Researcher: The target is a bacterial DUF2703 domain-containing protein.

Target sequence: MIGEKGMNNVSHNTKSESNKSLSQIVVDLLYLDLSVCTRCKGTESSLEDSLNEVLALLNNTGKAVQLNKIHIESEEDAIKHRFISSPTIRVNGKDIQMEVKENHCSTCSSLTEGASVDCRIWLYKGREWSVPPKEMIINAILGEIYHPQEKLEAREYIMPDNLMEYFQKKDKLCANVSESHNHCCESSCCE

Starting minibinder: MKITIEADSFSEEAVEEIKERVFKLAEKNNGVNALFIFNQKHGDKYSKITIKADLSEEEFKEILQ

Modeller: All structures and binding outcomes here are computed predictions, with nothing measured.

Researcher: The first variant of the binder is Asn39Tyr/Lys41Asn, both in its second strand. Asn39 rests against target Lys69, while Lys41 only grazes target Glu73 and Glu186.

Modeller: The two designs are about level in silico, so the starting design remains the incumbent. Tyr39 adds a hydrogen bond to target Lys69, but binder Gly43 loses one to target His81, and Asn41 stays peripheral. These changes may cancel.

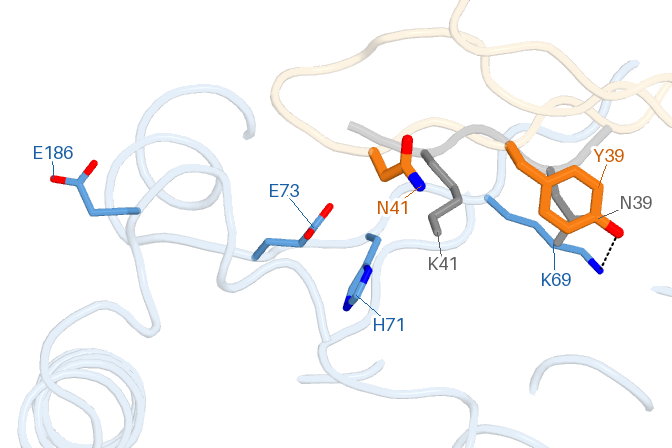
Asn39Tyr/Lys41Asn near target Lys69, His71, Glu73 and Glu186, with old side chains gray, new ones orange and target residues blue. Only one of the repeated predictions is pictured each time, with dashes for its possible hydrogen bonds; the text follows the consensus of the predictions, so the two can differ.

Researcher: What about Lys2Arg/Asn33Gln? Lys2 has no stable target contact, and Asn33, in a loop, lies against target helix residues Leu55 and Ala56.

Modeller: This outperforms in silico and becomes the incumbent. Gln33 hydrogen-bonds to the backbone of target Leu55 and packs against Leu55 and Asn59. The pose shifts, and binder Ala34 trades its bond to target Asn59 for backbone pairing with Val65. Longer strand pairing may help, though neither mutation is tested alone and Arg2 makes no lasting contact.

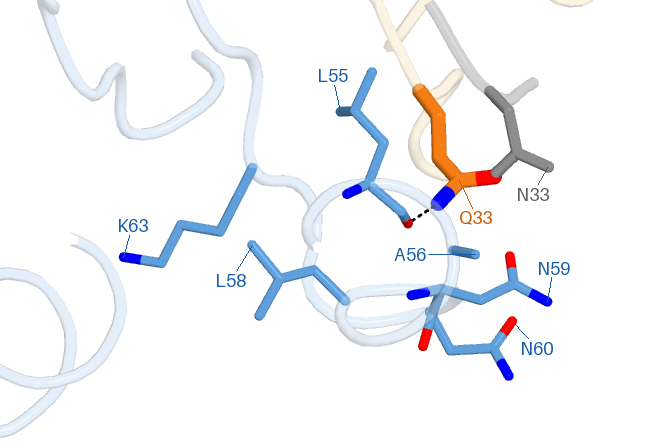
Asn33Gln beside target Leu55, Ala56 and Asn59.

Researcher: And Gln33Asn/His42Ser? Gln33 holds target Leu55 and Asn59, while loop residue His42 hydrogen-bonds to target Glu73 through both backbone and side chain.

Modeller: That gives a predicted loss. Asn33 bonds to the target backbone at Leu55, Leu58, Gly62 and Lys63. Ser42 keeps only the backbone bond to Glu73 and reaches target Asp77, while binder Asp44 loses its packing on target Lys80 and its bond to His81. Loosening this loop may outweigh the new bonds.

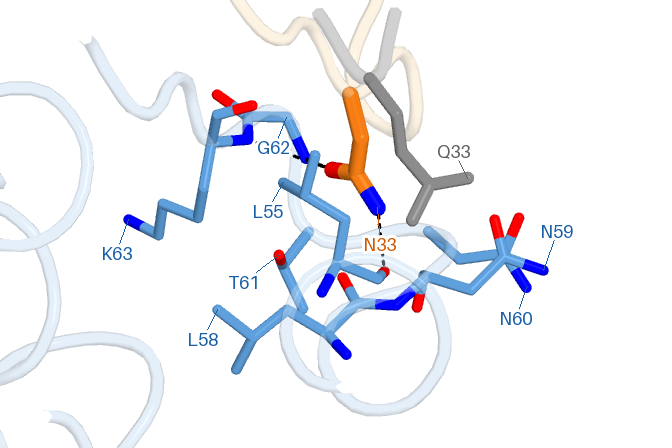
Gln33Asn near target Leu55, Leu58, Gly62 and Lys63.

Researcher: How does Ser47Arg fare? Ser47 sits in the third strand, with no consistent target contact.

Modeller: It underperforms by a wide margin in silico. Arg47 makes no stable contact either, yet binder Gln40 and Asp44 stop packing against target Ile70 and Lys80. The bulky side chain may disturb the nearby loop indirectly.

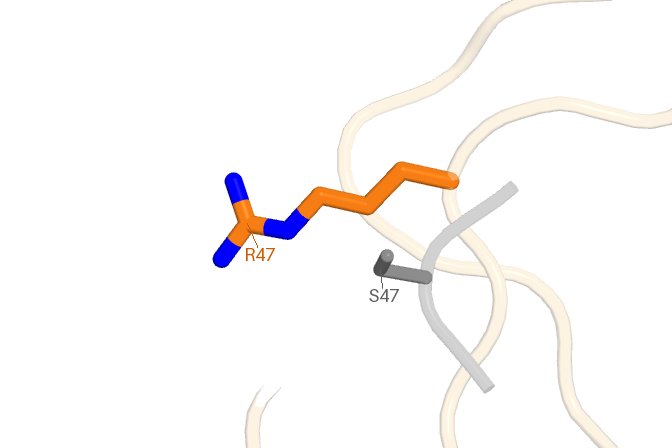
Ser47Arg, with no target residue close enough to draw.

Researcher: Next is Lys24Arg/Ala34Val. Lys24, in the first helix, has no regular partner on the target, and Ala34 pairs its backbone with target Val65.

Modeller: A predicted gain makes this the incumbent. The contacts are unchanged and do not explain it. Valine generally favors strands and might steady the pairing, but Arg24 could also contribute.

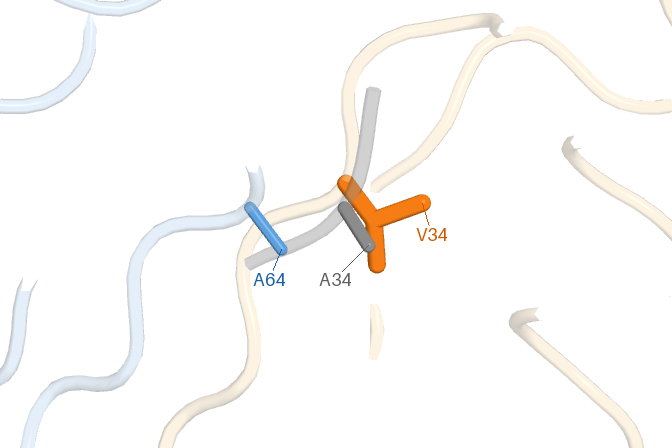
Ala34Val beside target Ala64.

Researcher: What of Ile37Val/Lys41Arg? Ile37 packs against target Leu67 and Lys69, and Lys41 skims target Tyr31, His71 and Glu73.

Modeller: The predicted loss is large. Val37 keeps both partners and Arg41 forms a salt bridge with target Glu73, but the pose moves. Binder Val34 unpairs from target Val65, and binder Asp44 stops packing on Lys80 and His81. The salt bridge apparently cannot offset this, and either mutation could be responsible.

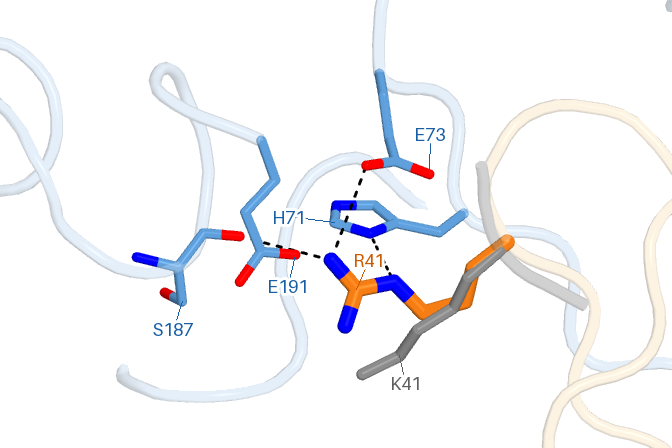
Lys41Arg near target His71 and Glu73, with the old binder laid onto the new pose.

Researcher: Consider Phe36Thr/Phe38Ser. Both phenylalanines lie against target Gln66. The backbone of Phe36 pairs with target Val65 and Leu67, and that of Phe38 with Leu67 and Lys69.

Modeller: This variant underperforms badly in silico. Thr36 merely packs on target Val65, Ser38 hardly reaches the target, and binder Ile37 takes over the pairing with Val65 and Leu67. The strand slips out of register, suggesting that the large rings help hold it in place.

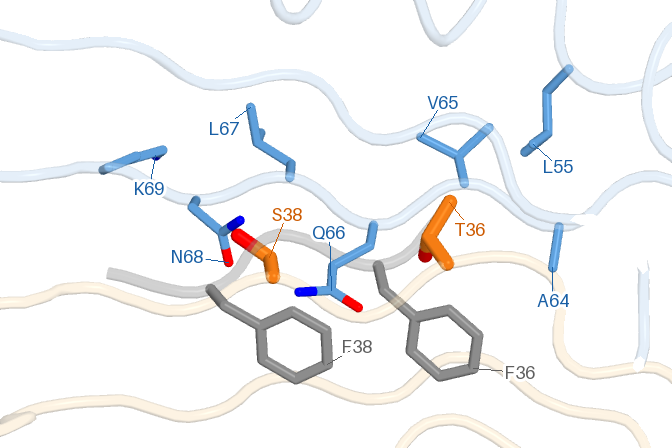
Phe36Thr/Phe38Ser along the target stretch from Ala64 to Lys69.

Researcher: And Arg2Met/Phe36Met? Arg2 just brushes target Glu48, while Phe36 pairs with target Val65 and Leu67 and rests on Gln66.

Modeller: A large predicted loss follows. Met2 has no lasting contact. In a shifted pose, Met36 packs on target Leu55, Val65 and Leu67, and both it and binder Val34 lose their backbone pairing. Hydrophobicity alone may be insufficient at 36, although the second mutation leaves that uncertain.

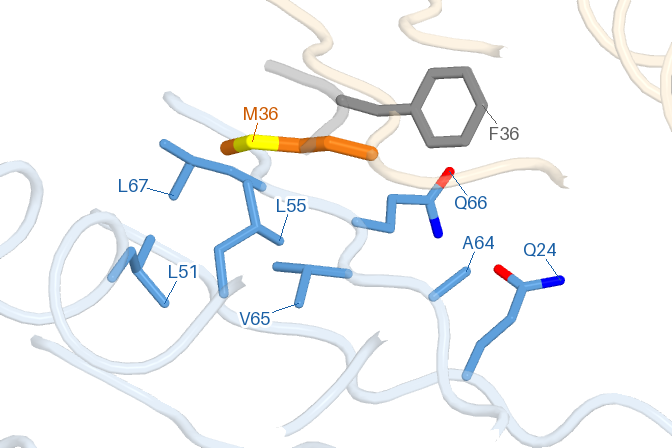
Phe36Met near target Leu55, Val65, Gln66 and Leu67.

Researcher: What happens with Lys41Leu/Asp44Gly? Lys41 is at the fringe of the interface. Asp44 packs against two target helix residues, forming a salt bridge with Lys80 and a hydrogen bond with His81.

Modeller: It underperforms in silico. Leu41 scarcely meets target Glu73, and Gly44 loses the helix contacts. Binder Gln40 and His42 also lose backbone bonds to target His71 and Glu73. Glycine removes the charge and adds flexibility, which plausibly frees the loop.

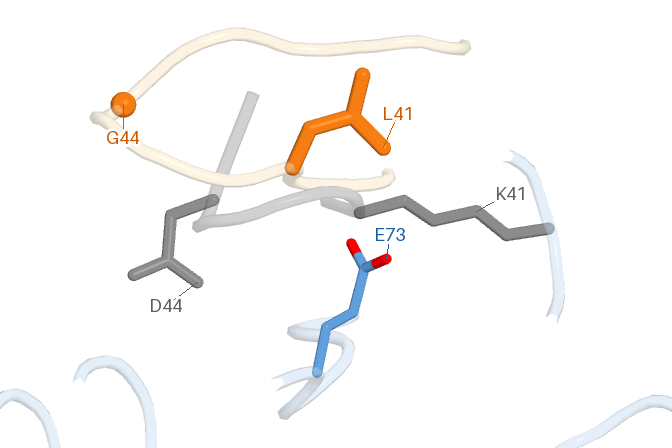
Lys41Leu/Asp44Gly near target Glu73, with the old binder laid onto the new pose.

Researcher: Take Asn39Glu alone. Asn39 leans on target Lys69.

Modeller: It outperforms in silico and is the new incumbent. Glu39 still packs on Lys69, while binder Gln40 loses its contact with target Ile70. A negative charge beside the lysine is a likely benefit, although no salt bridge appears.

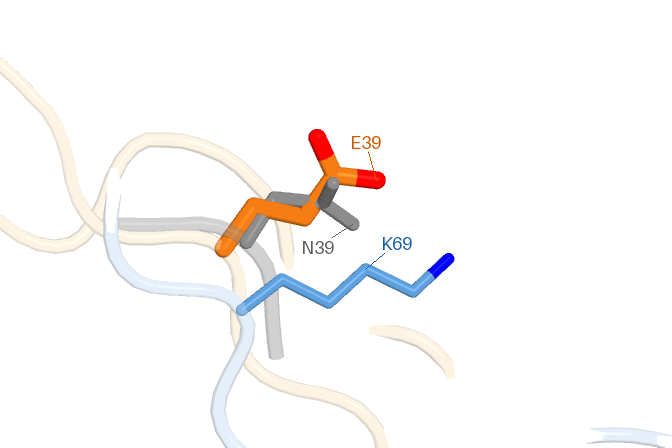
Asn39Glu beside target Lys69.

Researcher: How about Gln33Trp/His42Arg? Gln33 now only skirts target Leu55, Leu58, Asn59, Asn60 and Lys63. His42 has its backbone and side-chain bonds to target Glu73.

Modeller: The result is a steep predicted loss. Trp33 packs broadly, from target Leu55 to Val65, and bonds to the Leu58 backbone, while Arg42 retains only the backbone bond to Glu73. Losing the histidine's bond may matter, or the tryptophan may fit poorly despite its many contacts.

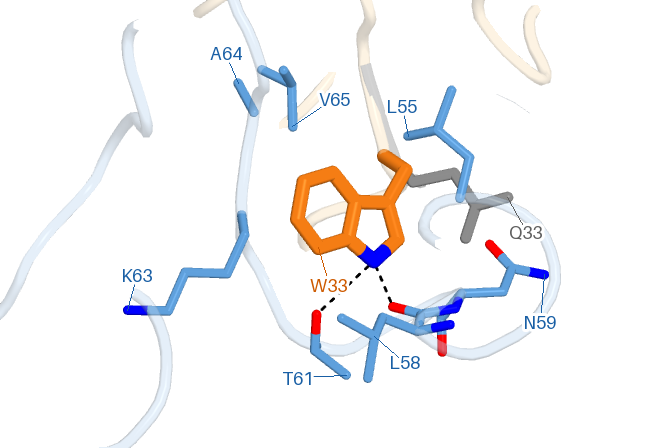
Gln33Trp among target Leu55, Leu58, Asn59, Lys63, Ala64 and Val65.

Researcher: And Leu35Tyr? Leu35, in the second strand, nestles against target Leu55 and Val65.

Modeller: In silico it underperforms heavily. Tyr35 touches the same residues, so the contacts give no explanation. This hydrophobic patch between helix and strand may suit leucine better than a larger ring with a polar hydroxyl.

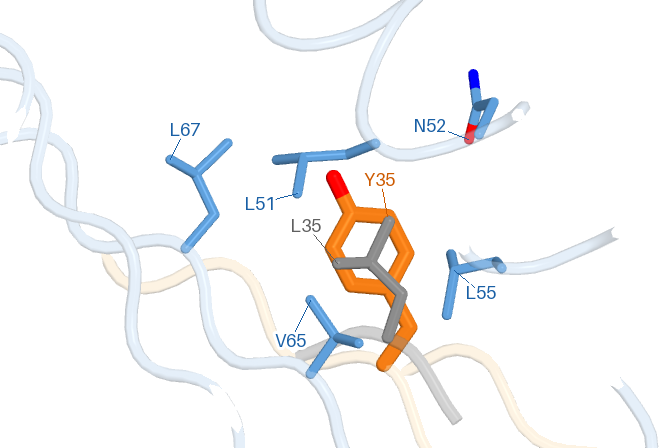
Leu35Tyr near target Leu51, Leu55, Val65 and Leu67.

Researcher: What about Lys41Leu/Lys52Gln? Lys41 lightly touches target Tyr31, His71 and Glu73, and Lys52, in the third strand, hydrogen-bonds to target Asn52.

Modeller: The prediction is essentially a tie, and the incumbent stays. Leu41 packs on target His71, and Gln52 preserves the hydrogen bond, so neither positive charge seems essential. This also points toward Asp44Gly as the cause of the earlier loss with Leu41.

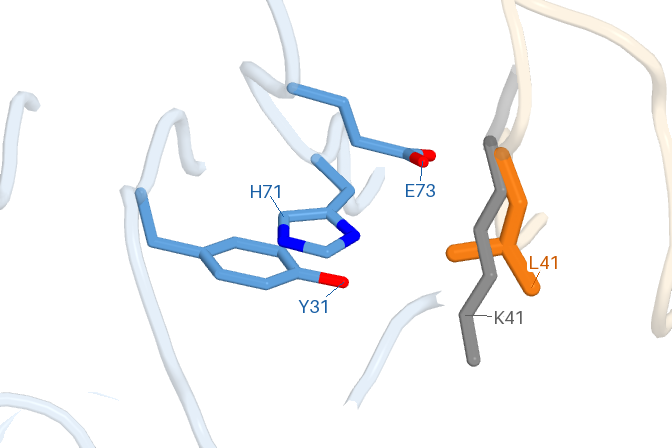
Lys41Leu near target Tyr31, His71 and Glu73.

Researcher: Then there is Gln33Arg/Gly43Arg. Gln33 makes glancing contact around target Leu55 and Asn59, as loop residue Gly43 does with target Asp77 and Lys80.

Modeller: That brings a large predicted loss. Arg33 packs on target Leu55 and Asn59, and Arg43 forms a salt bridge with target Glu76, but binder His42 loses both bonds to Glu73. Replacing glycine may reshape the loop, though Arg33 cannot be ruled out.

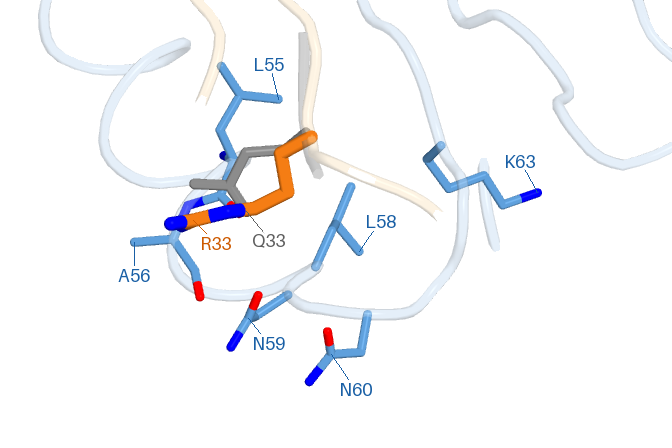
Gln33Arg near target Leu55 and Asn59.

Researcher: What does His42Ser do by itself? His42 holds target Glu73 by backbone and side chain.

Modeller: It underperforms sharply in silico. Ser42 keeps just the backbone bond, and binder Asp44 loses its packing and hydrogen bond with target His81. Histidine therefore seems both to engage Glu73 and to position the loop, which could also account for the earlier losses with Ser42 and Arg42.

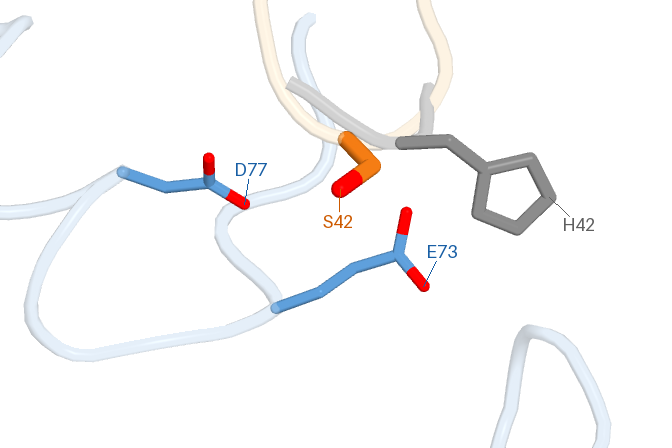
His42Ser near target Glu73 and Asp77.

Researcher: Which design comes out best overall?

Modeller: The incumbent carrying Lys2Arg/Lys24Arg/Asn33Gln/Ala34Val/Asn39Glu, which far outperforms the start in silico and has a confidently predicted interface.

Final sequence: MRITIEADSFSEEAVEEIKERVFRLAEKNNGVQVLFIFEQKHGDKYSKITIKADLSEEEFKEILQ

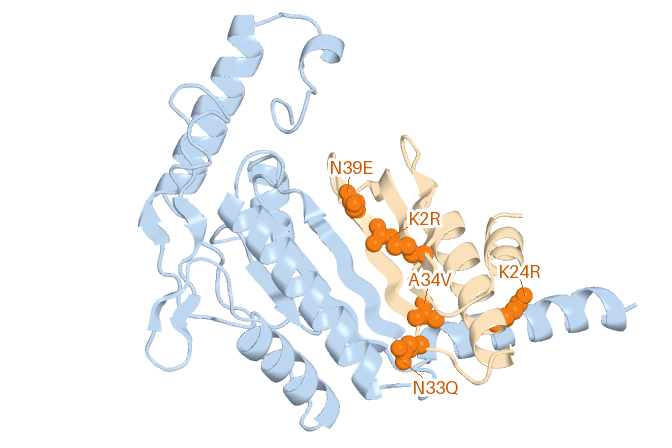
The final complex, with the target pale blue, the binder pale orange and side chains that differ from the start as orange spheres.

Researcher: What does this target want from a binder?

Modeller: The predictions favor a strand whose backbone, at binder positions 34, 36, 38 and 40, pairs with target Val65, Leu67, Lys69 and His71. They favor phenylalanines at 36 and 38 against target Gln66, leucine at 35 against Leu55 and Val65, and an acidic residue at 39 beside Lys69. Gln33, Val34 and Ile37 are worth keeping, though their evidence comes from paired mutations.

In the following loop, the preference is for His42 bonded to target Glu73, probably glycine at 43, and Asp44 against target Lys80 and His81. Position 41 appears to tolerate asparagine or leucine, and 52 glutamine.

The predictions argue against tyrosine at 35, arginine at 47, and changes that shift the strand's register or loosen the loop, even when they add a salt bridge or more packing.